Engineer: The target is a DUF5615 domain-containing protein from Terriglobia, possibly just one domain of it: MRARLLADADLRYGIVRGLRRREPTVDFQPSQRLIADGVEDPDVLALAAGLERVLVSHDFRTMPGHFYRFLEFRQSPGVILIPQMMPIGQAVEELQMAWACKEAEEFRNQITYLPL

The starting design is a minibinder of 83 residues: SRAEIIRQVLIALAIDLKWILRAGREDARRAEEGDDDDDLREAIEEFERELAEFMEDLQKFAEENGLDFDDALQFQLDYIASN

The two are predicted to dock like this:
């Protein structure tokens, strides 16, 4: 089973577009219609878990701490972290590889840092 | 444990810093090659902004967790050097 993905509000749009172009079957939910500005990390994690989607984010600074605290009380489909400063073409390639080569279950309850 | 969570957050921060520093080195290389356009100027400004924000966030994290800032920064640099 391929992971279903949710883009965090701050994820660069070129990553969502680039992956959809390379993998037309990917189920990648953009955040703009689901995540209001100012929504805190615990609420985003709860949303992703409720949707059964792996959260894709640039937030290396606060997301890991919130994620480990979230796991104390609830299971997560997982988080994929992509460095903000990674060139967009490389980010798409790395995300494509992770999505294609890992089953959805392999993301559960952990943070997957790109590059692999 | 709380200590292991702190270690994992410091590692995540180091991965972020590694890519910020890579961007800065690429900017310097482009400048040495004679690039002098708006795209390079924007990249340098982004690098400077991201580095400043990283230092603020590292300092805040250190304060919130009772860590010495210089030690936390050294962890970043040591992690990058080894990885």
């Amino acid at each position: 089973m391929r992971a279903r993905l949710l883009a965090d509000a701050d994820l660069r749009y070129g990553i969502v577009r680039g992956l959809r172009r390379r993998e037309p079957t990917v189920d990648f939910q953009p955040s703009q219609r689901l995540i209001a500005d100012g929504v805190e990390d615990p609420d985003v994690l709860a949303l992703a878990a409720g949707l059964e989607r792996v959260l894709v984010s640039h937030d290396f600074r606060t997301m890991p701490g919130h994620f480990y605290r979230f796991l104390e009380f609830r299971q997560s489909p997982g988080v994929i972290l992509i460095p903000q400063m990674m060139p967009i073409g490389q980010a798409v390639e790395e995300l494509q590889m992770a999505w294609a080569c890992k089953e959805a279950e392999e993301f559960r309850n952990q943070i997957t840092y790109l590059p692999l | 444990s709380r200590a292991e969570i702190i270690r994992q957050v410091l590692i995540a921060l180091a991965i972020d810093l590694k890519w910020i520093l890579r961007a800065g080195r690429e900017d310097a290389r482009r400048a040495e090659e004679g690039d002098d356009d708006d795209d390079l100027r924007e990249a340098i400004e982004e690098f400077e902004r991201e580095l400043a924000e990283f230092m603020e966030d590292l300092q805040k994290f250190a304060e919130e967790n009772g860590l010495d800032f210089d030690d936390a920064l050294q962890f970043q640099l040591d992690y990058i050097a080894s990885n």

Where does it sit?

Analyst: On a site formed by the target's helical residues Pro64, Gly65, Tyr68, Arg69, Glu72 and Gln90, strand residue Tyr113, and loop residues Phe60, Arg61, Pro83, Met85, Met86, Pro87 and Pro115. The binder lays its first helix across this surface, while its second helix meets Arg61 and Met85. All structures and binding effects here are computed estimates, which only experiments could confirm.

Engineer: What consequence does the binder mutation D16E have for binding?

Analyst: Binding is predicted to become stronger. Asp16, in the first helix, lies against the target's Phe60 and forms a salt bridge with its Arg61. Glu16 keeps both contacts and also packs against the arginine. The extra methylene probably adds reach and contact surface while preserving the charge. This variant becomes the running best.

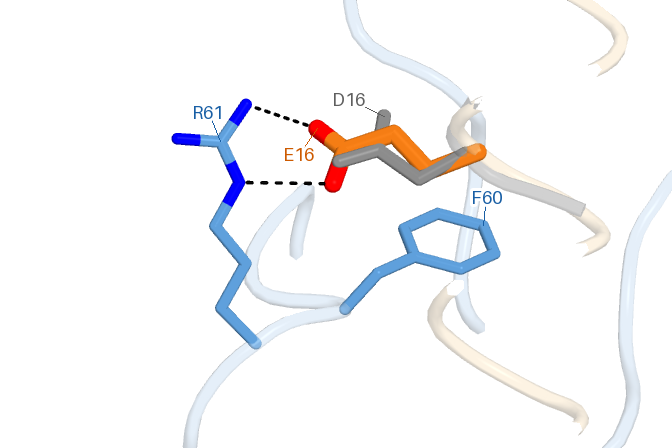
D16E beside the target's Phe60 and Arg61, with the old side chain in gray, the new one in orange and target residues in blue. These views use one predicted model apiece and draw its polar contacts as dashes; the text follows the consensus of the predictions, so the two can differ.

Engineer: Can you tell me whether E50Q improves or worsens binding?

Analyst: Neither; it looks neutral in the prediction. In the second helix, Glu50 pairs its charge with the target's Arg61 and touches Met85. Gln50 keeps the methionine contact and replaces the salt bridge with a hydrogen bond, apparently an even trade. The running best stays as it is.

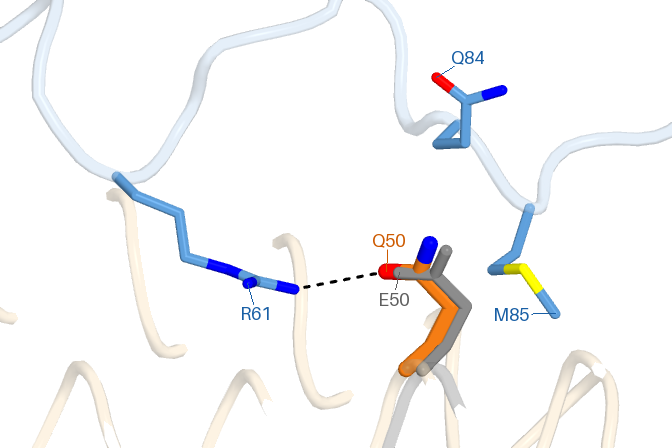
E50Q with the target's Arg61, Gln84 and Met85.

Engineer: Predict the outcome of L13M on complex formation.

Analyst: Complex formation is predicted to be favoured. Both side chains pack against the target's Arg61 from the first helix, but with Met13 the binder's Phe54 also reaches that arginine, and its Trp19 picks up the target's Pro87. Flexible, unbranched methionine may let its neighbours settle more closely. L13M joins D16E in the running best.

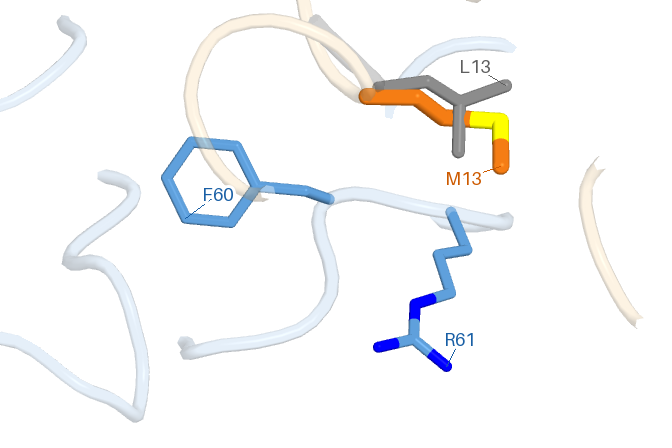
L13M near the target's Phe60 and Arg61.

Engineer: Does the D27N variant bind more tightly than the running best?

Analyst: No, predicted binding is essentially unchanged. Neither Asp27 nor Asn27, in the first helix, makes a lasting contact with the target, so the charge probably matters little there. The mutation is not kept.

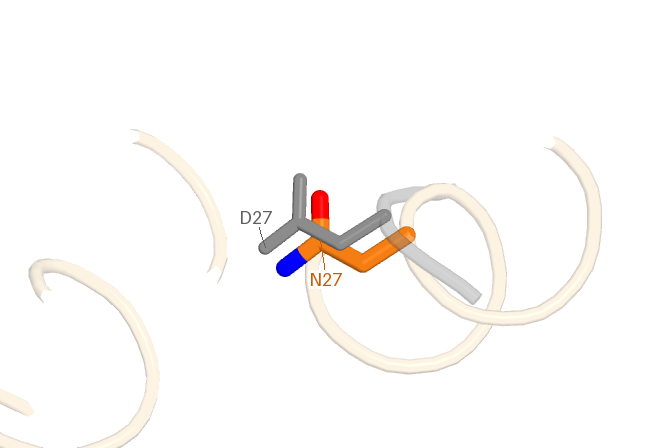
D27N, with no target residue close enough to be drawn.

Engineer: Is M13D tolerated without loss of affinity?

Analyst: No, predicted affinity falls sharply. Met13 rests against the target's Arg61, whereas the Asp13 variant cannot be placed on the target with confidence, so its contacts are unknown. Aspartate might seem a natural partner for arginine, but this position probably needs nonpolar bulk, and aspartate also supports a helix poorly. Met13 stays.

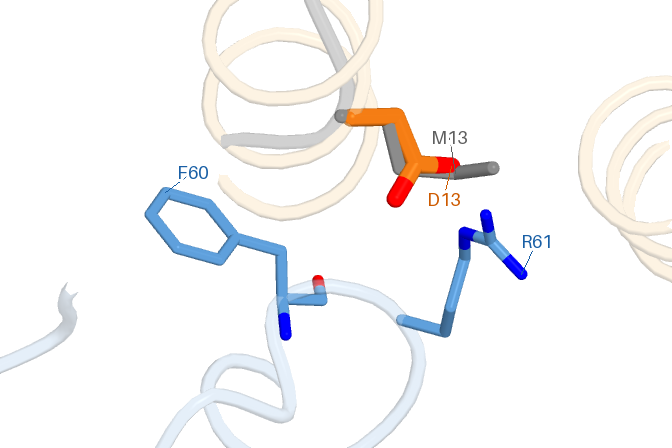
M13D with the target's Phe60 and Arg61.

Engineer: What does combining E50Q and D68E do to binding?

Analyst: The model expects stronger binding. Gln50 again swaps the salt bridge to the target's Arg61 for a hydrogen bond and stays against Met85. The binder's residue 68 sits in a loop, without a stable target contact as either aspartate or glutamate, and its Trp19 lets go of the target's Pro87. These contacts don't explain the gain. E50Q alone is neutral before Met13 is present, and D68E is not tested alone, so neither can take the credit. Both enter the running best.

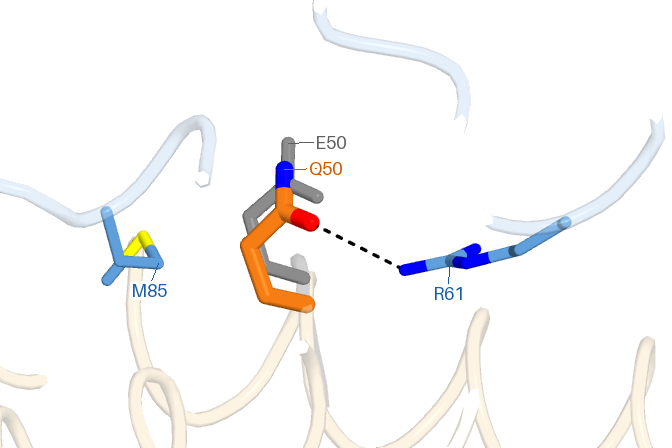
E50Q with the target's Arg61 and Met85.

Engineer: Does F47M improve or worsen binding?

Analyst: Neither, according to the prediction. Phe47, in the second helix, only grazes the target's Met85, and Met47 does likewise. The ring seems to add little at this edge of the interface. The running best keeps Phe47.

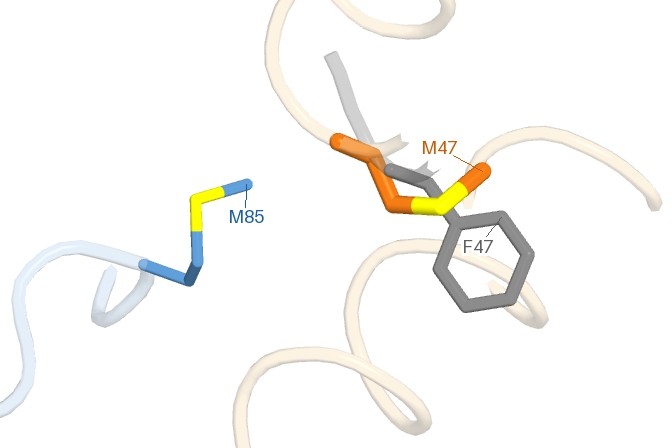
F47M next to the target's Met85.

Engineer: How do Q8E and I15L together affect complex formation?

Analyst: They are predicted to leave it unaffected. Both lie in the first helix. Glu8 leans on the target's Tyr68 as Gln8 does, and Leu15 covers its Phe60 and Tyr113 as Ile15 does. Each keeps roughly the same size, which may preserve the fit, although opposing effects could cancel. Neither is carried forward.

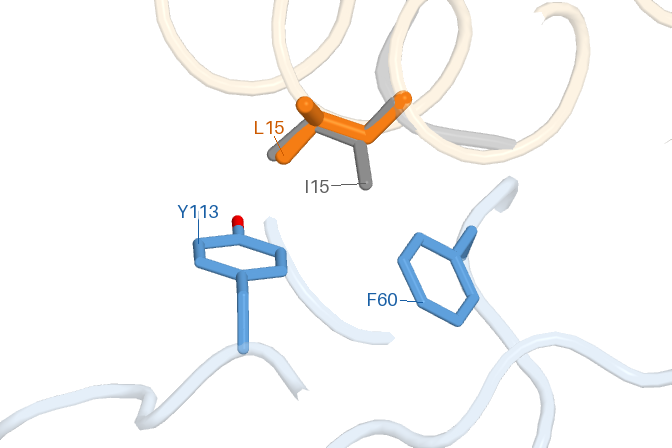
I15L against the target's Phe60 and Tyr113.

Engineer: Does the F54W variant bind more tightly than the running best?

Analyst: No, computed binding is about the same. Phe54, in the second helix, packs against the target's Arg61, and so does Trp54. Aromatic faces generally suit arginine, and the larger ring system finds no additional partner. Phe54 stays.

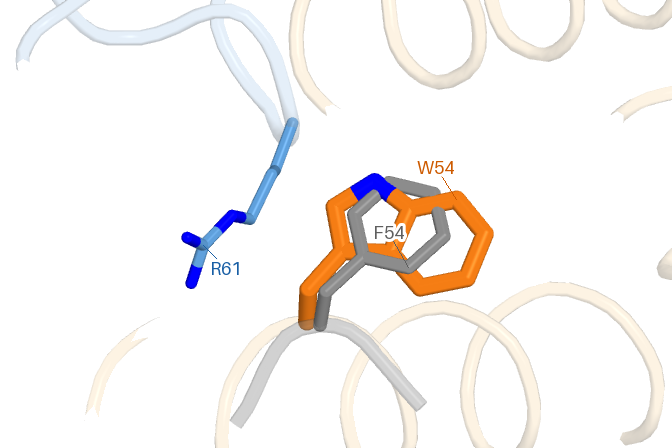
F54W beside the target's Arg61.

Engineer: Is E56Q tolerated without loss of affinity?

Analyst: Yes, with predicted affinity unchanged. Position 56 of the second helix has no persistent target contact as glutamate or glutamine, which probably explains the indifference. The running best is unchanged.

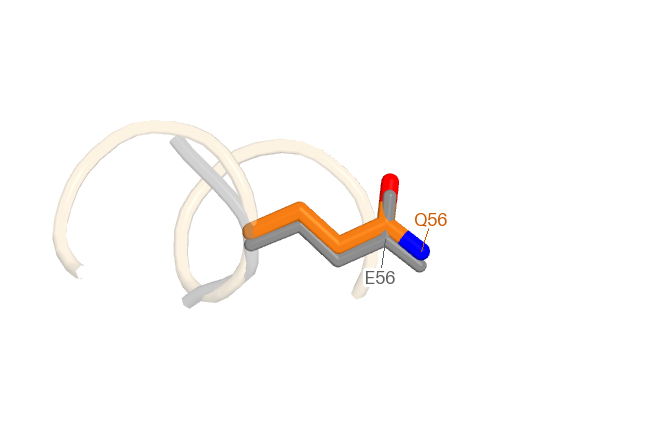
E56Q, with no target residue near enough to appear.

Engineer: What consequence do F47M and D57N together have for binding?

Analyst: Binding is predicted to become much weaker. Met47 still just brushes the target's Met85. Asn57, in the second helix, remains against Arg61 but cannot form the salt bridge that Asp57 makes, and the binder's Phe54 loses the arginine too. Since F47M alone is neutral on this same design, D57N is the likely cause, suggesting that this negative charge helps hold Arg61 in place. Both are dropped.

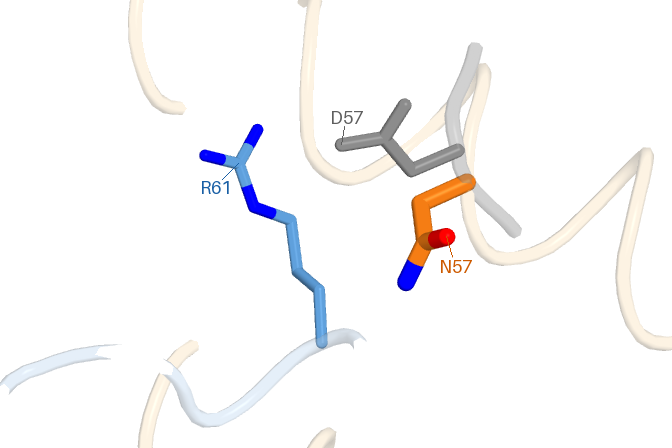
D57N beside the target's Arg61.

Engineer: Can you tell me whether Q8H with M13I improves or worsens binding?

Analyst: The pair worsens predicted binding considerably. His8 keeps the contact with the target's Tyr68, and Ile13 the one with its Arg61. Around that arginine, however, the binder's Glu16 gains packing while Gln50 loses its hydrogen bond and Phe54 its contact. Isoleucine's branch near the backbone may disturb this cluster, but the histidine's share cannot be separated. Neither is kept.

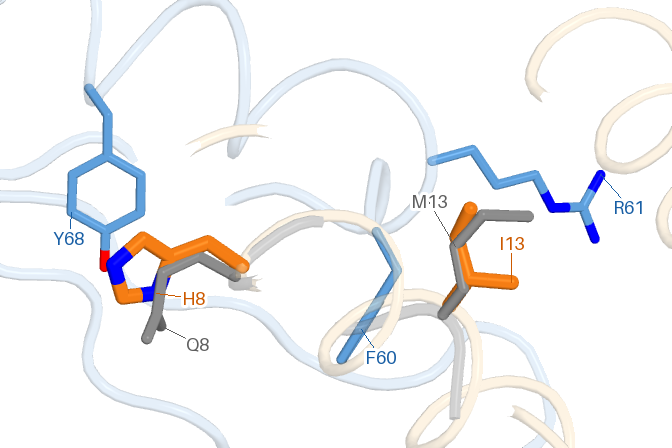
Q8H and M13I with the target's Phe60, Arg61 and Tyr68.

Engineer: Predict the outcome of F47V on complex formation.

Analyst: It is expected to be unaffected. Val47, like phenylalanine and methionine there, makes only a glancing contact with the target's Met85. Side-chain size seems to matter little among these nonpolar residues. The running best stays.

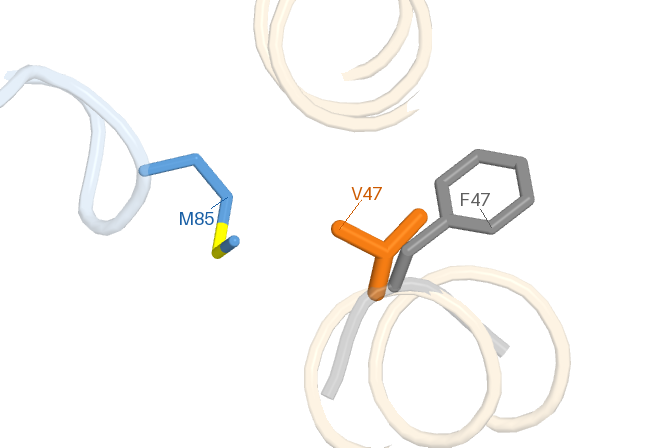
F47V next to the target's Met85.

Engineer: Does the variant with Q8N and A12E bind more tightly than the running best?

Analyst: No; predicted binding is far weaker. In the running best, Gln8 touches the target's Tyr68, and Ala12 of the same helix nestles among its Phe60, Pro64 and Tyr113. The variant has no reliable modelled placement. A large, charged glutamate in that snug, nonpolar spot is a plausible cause, though shortening residue 8 could contribute. Both are discarded.

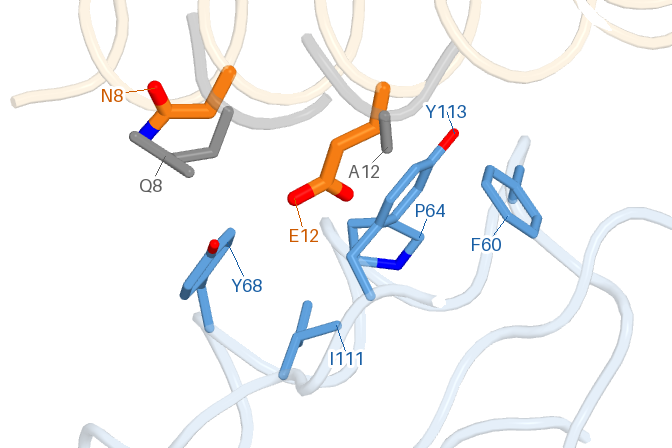
A12E and Q8N with the target's Phe60, Pro64, Tyr68, Ile111 and Tyr113.

Engineer: Is E46K tolerated without loss of affinity?

Analyst: No, much of the predicted affinity is lost. Glu46, in the second helix, packs against the target's Met85, which Lys46 hardly reaches. The binder's Trp19 gains Met85 but loses Gln90, and its Gln50 no longer hydrogen-bonds to Arg61, although Glu16 gains packing there. Reversing the charge may shift the binder on a site that presents a positive arginine. Glu46 stays.

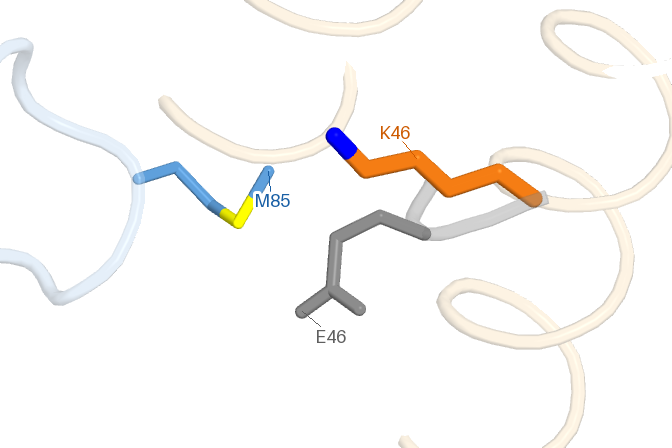
E46K near the target's Met85.

Engineer: What does E53D do to binding?

Analyst: Essentially nothing, in the prediction. Glu53 and Asp53, in the second helix, both only skim the target's Arg61. The binder's Gln50 loses its hydrogen bond to that arginine, so losing that bond probably cannot by itself explain large drops. The mutation is not adopted.

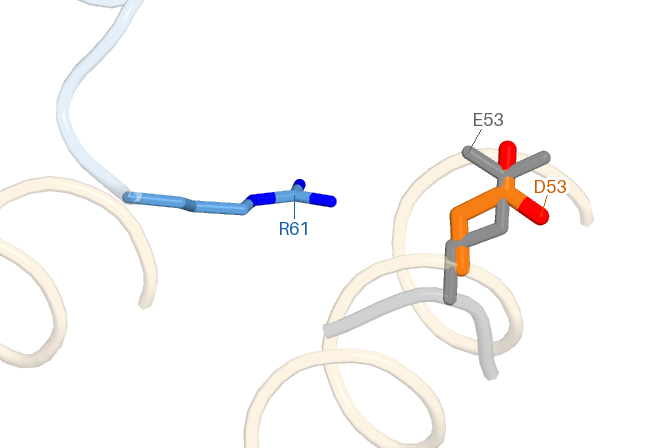
E53D near the target's Arg61.

Engineer: Does I15E improve or worsen binding?

Analyst: It is predicted to worsen it greatly. Glu15 still lies against the target's Phe60 and Tyr113, but it puts a charge where isoleucine and leucine offer hydrocarbon. Shielding that charge from water is probably costly. Other binder contacts also go: Ala12 with Phe60, Glu46 with Met85, and the Gln50 hydrogen bond to Arg61. Ile15 stays.

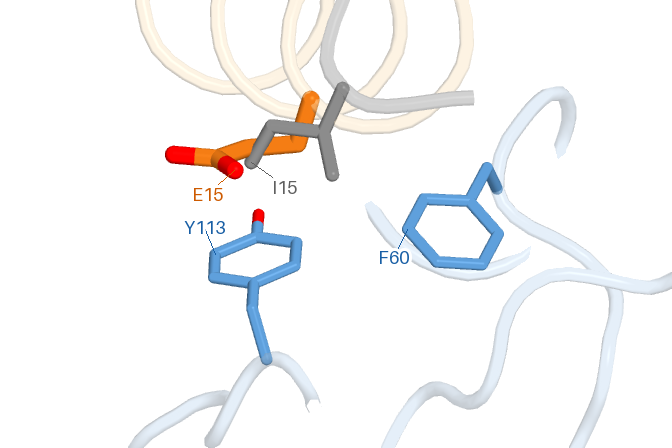
I15E against the target's Phe60 and Tyr113.

Engineer: What is the outcome of F54M for complex formation?

Analyst: Complex formation is predicted to be disfavoured. Met54 still touches the target's Arg61, but the binder's Met13 no longer does. Since phenylalanine and tryptophan perform alike, a flat aromatic face probably supports the arginine better than a flexible chain. The running best keeps Phe54.

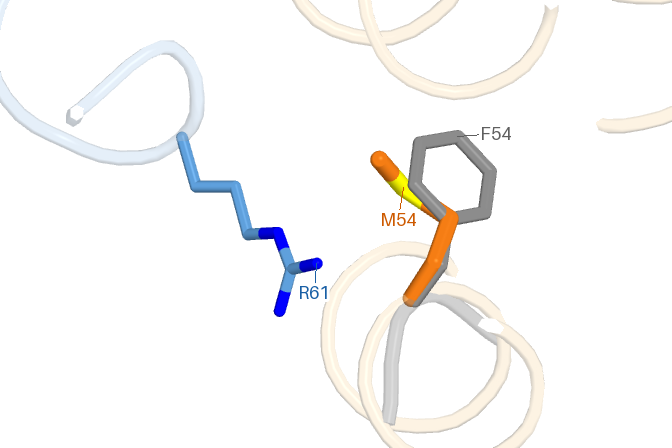
F54M beside the target's Arg61.

Engineer: Does the variant with W19F and Q50Y bind more tightly than the running best?

Analyst: No; computed binding is much weaker. Trp19, in the first helix, spans the target's Pro83, Met86, Gln90 and Pro115, whereas Phe19 gives up Gln90 and adds Met85. Tyr50 keeps Met85 but leaves Arg61 to pack against the target's Gln84 and hydrogen-bond to it. The binder's Ala12 also loses the target's Pro64. The smaller ring, the bulkier tyrosine or both may displace the binder. Neither is kept.

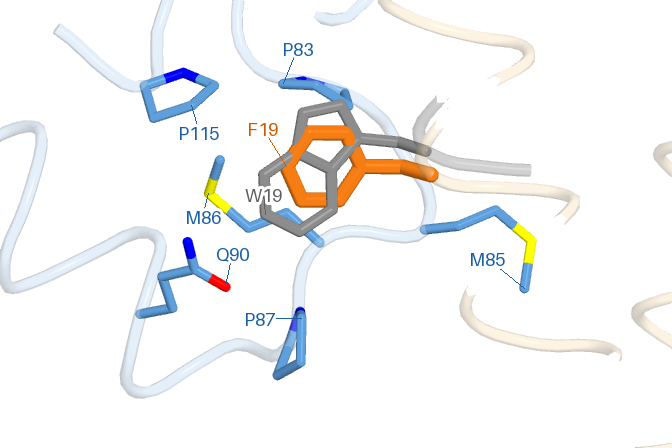
W19F with the target's Pro83, Met85, Met86, Pro87, Gln90 and Pro115.

Engineer: Which design is best overall?

Analyst: The one carrying L13M, D16E, E50Q and D68E, which has a confidently modelled interface and is predicted to bind far better than the start: SRAEIIRQVLIAMAIELKWILRAGREDARRAEEGDDDDDLREAIEEFERQLAEFMEDLQKFAEENGLEFDDALQFQLDYIASN

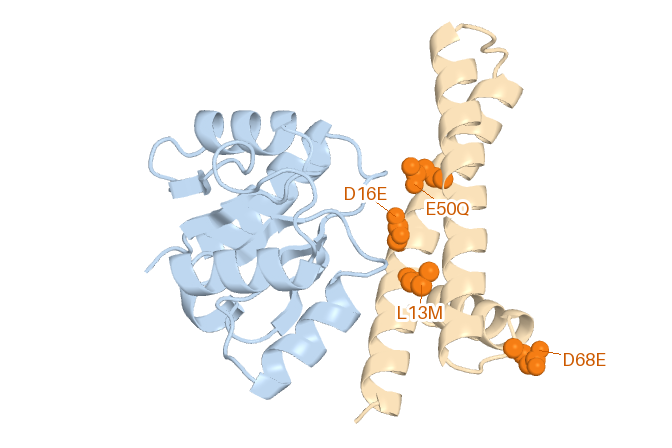
The whole final complex, with the target in pale blue, the binder in pale orange and the side chains that differ from the start as orange spheres.

Engineer: What does this target want from a binder?

Analyst: The predictions favour surrounding its Arg61 with both charge and packing: acidic side chains at binder positions 16 and 57, with glutamate preferred at 16, methionine at 13 and an aromatic ring at 54. Glutamine or glutamate serves at 50.

Against the target's Phe60, Pro64 and Tyr113, they favour a nonpolar helix face, with isoleucine or leucine at binder position 15 and probably a small residue at 12. The best design also sets Trp19 among the target's prolines and Met86, and Glu46 against Met85, though the tryptophan's value is not isolated. Ile5, Gln8 and Val9 cover the target's Tyr68 and Pro64.

The predictions argue against aspartate at binder position 13, glutamate at 15, lysine at 46, methionine at 54 and, very likely, removing the charge at 57. Peripheral positions 27, 47, 53 and 56 accept the substitutions tried, with no predicted gain.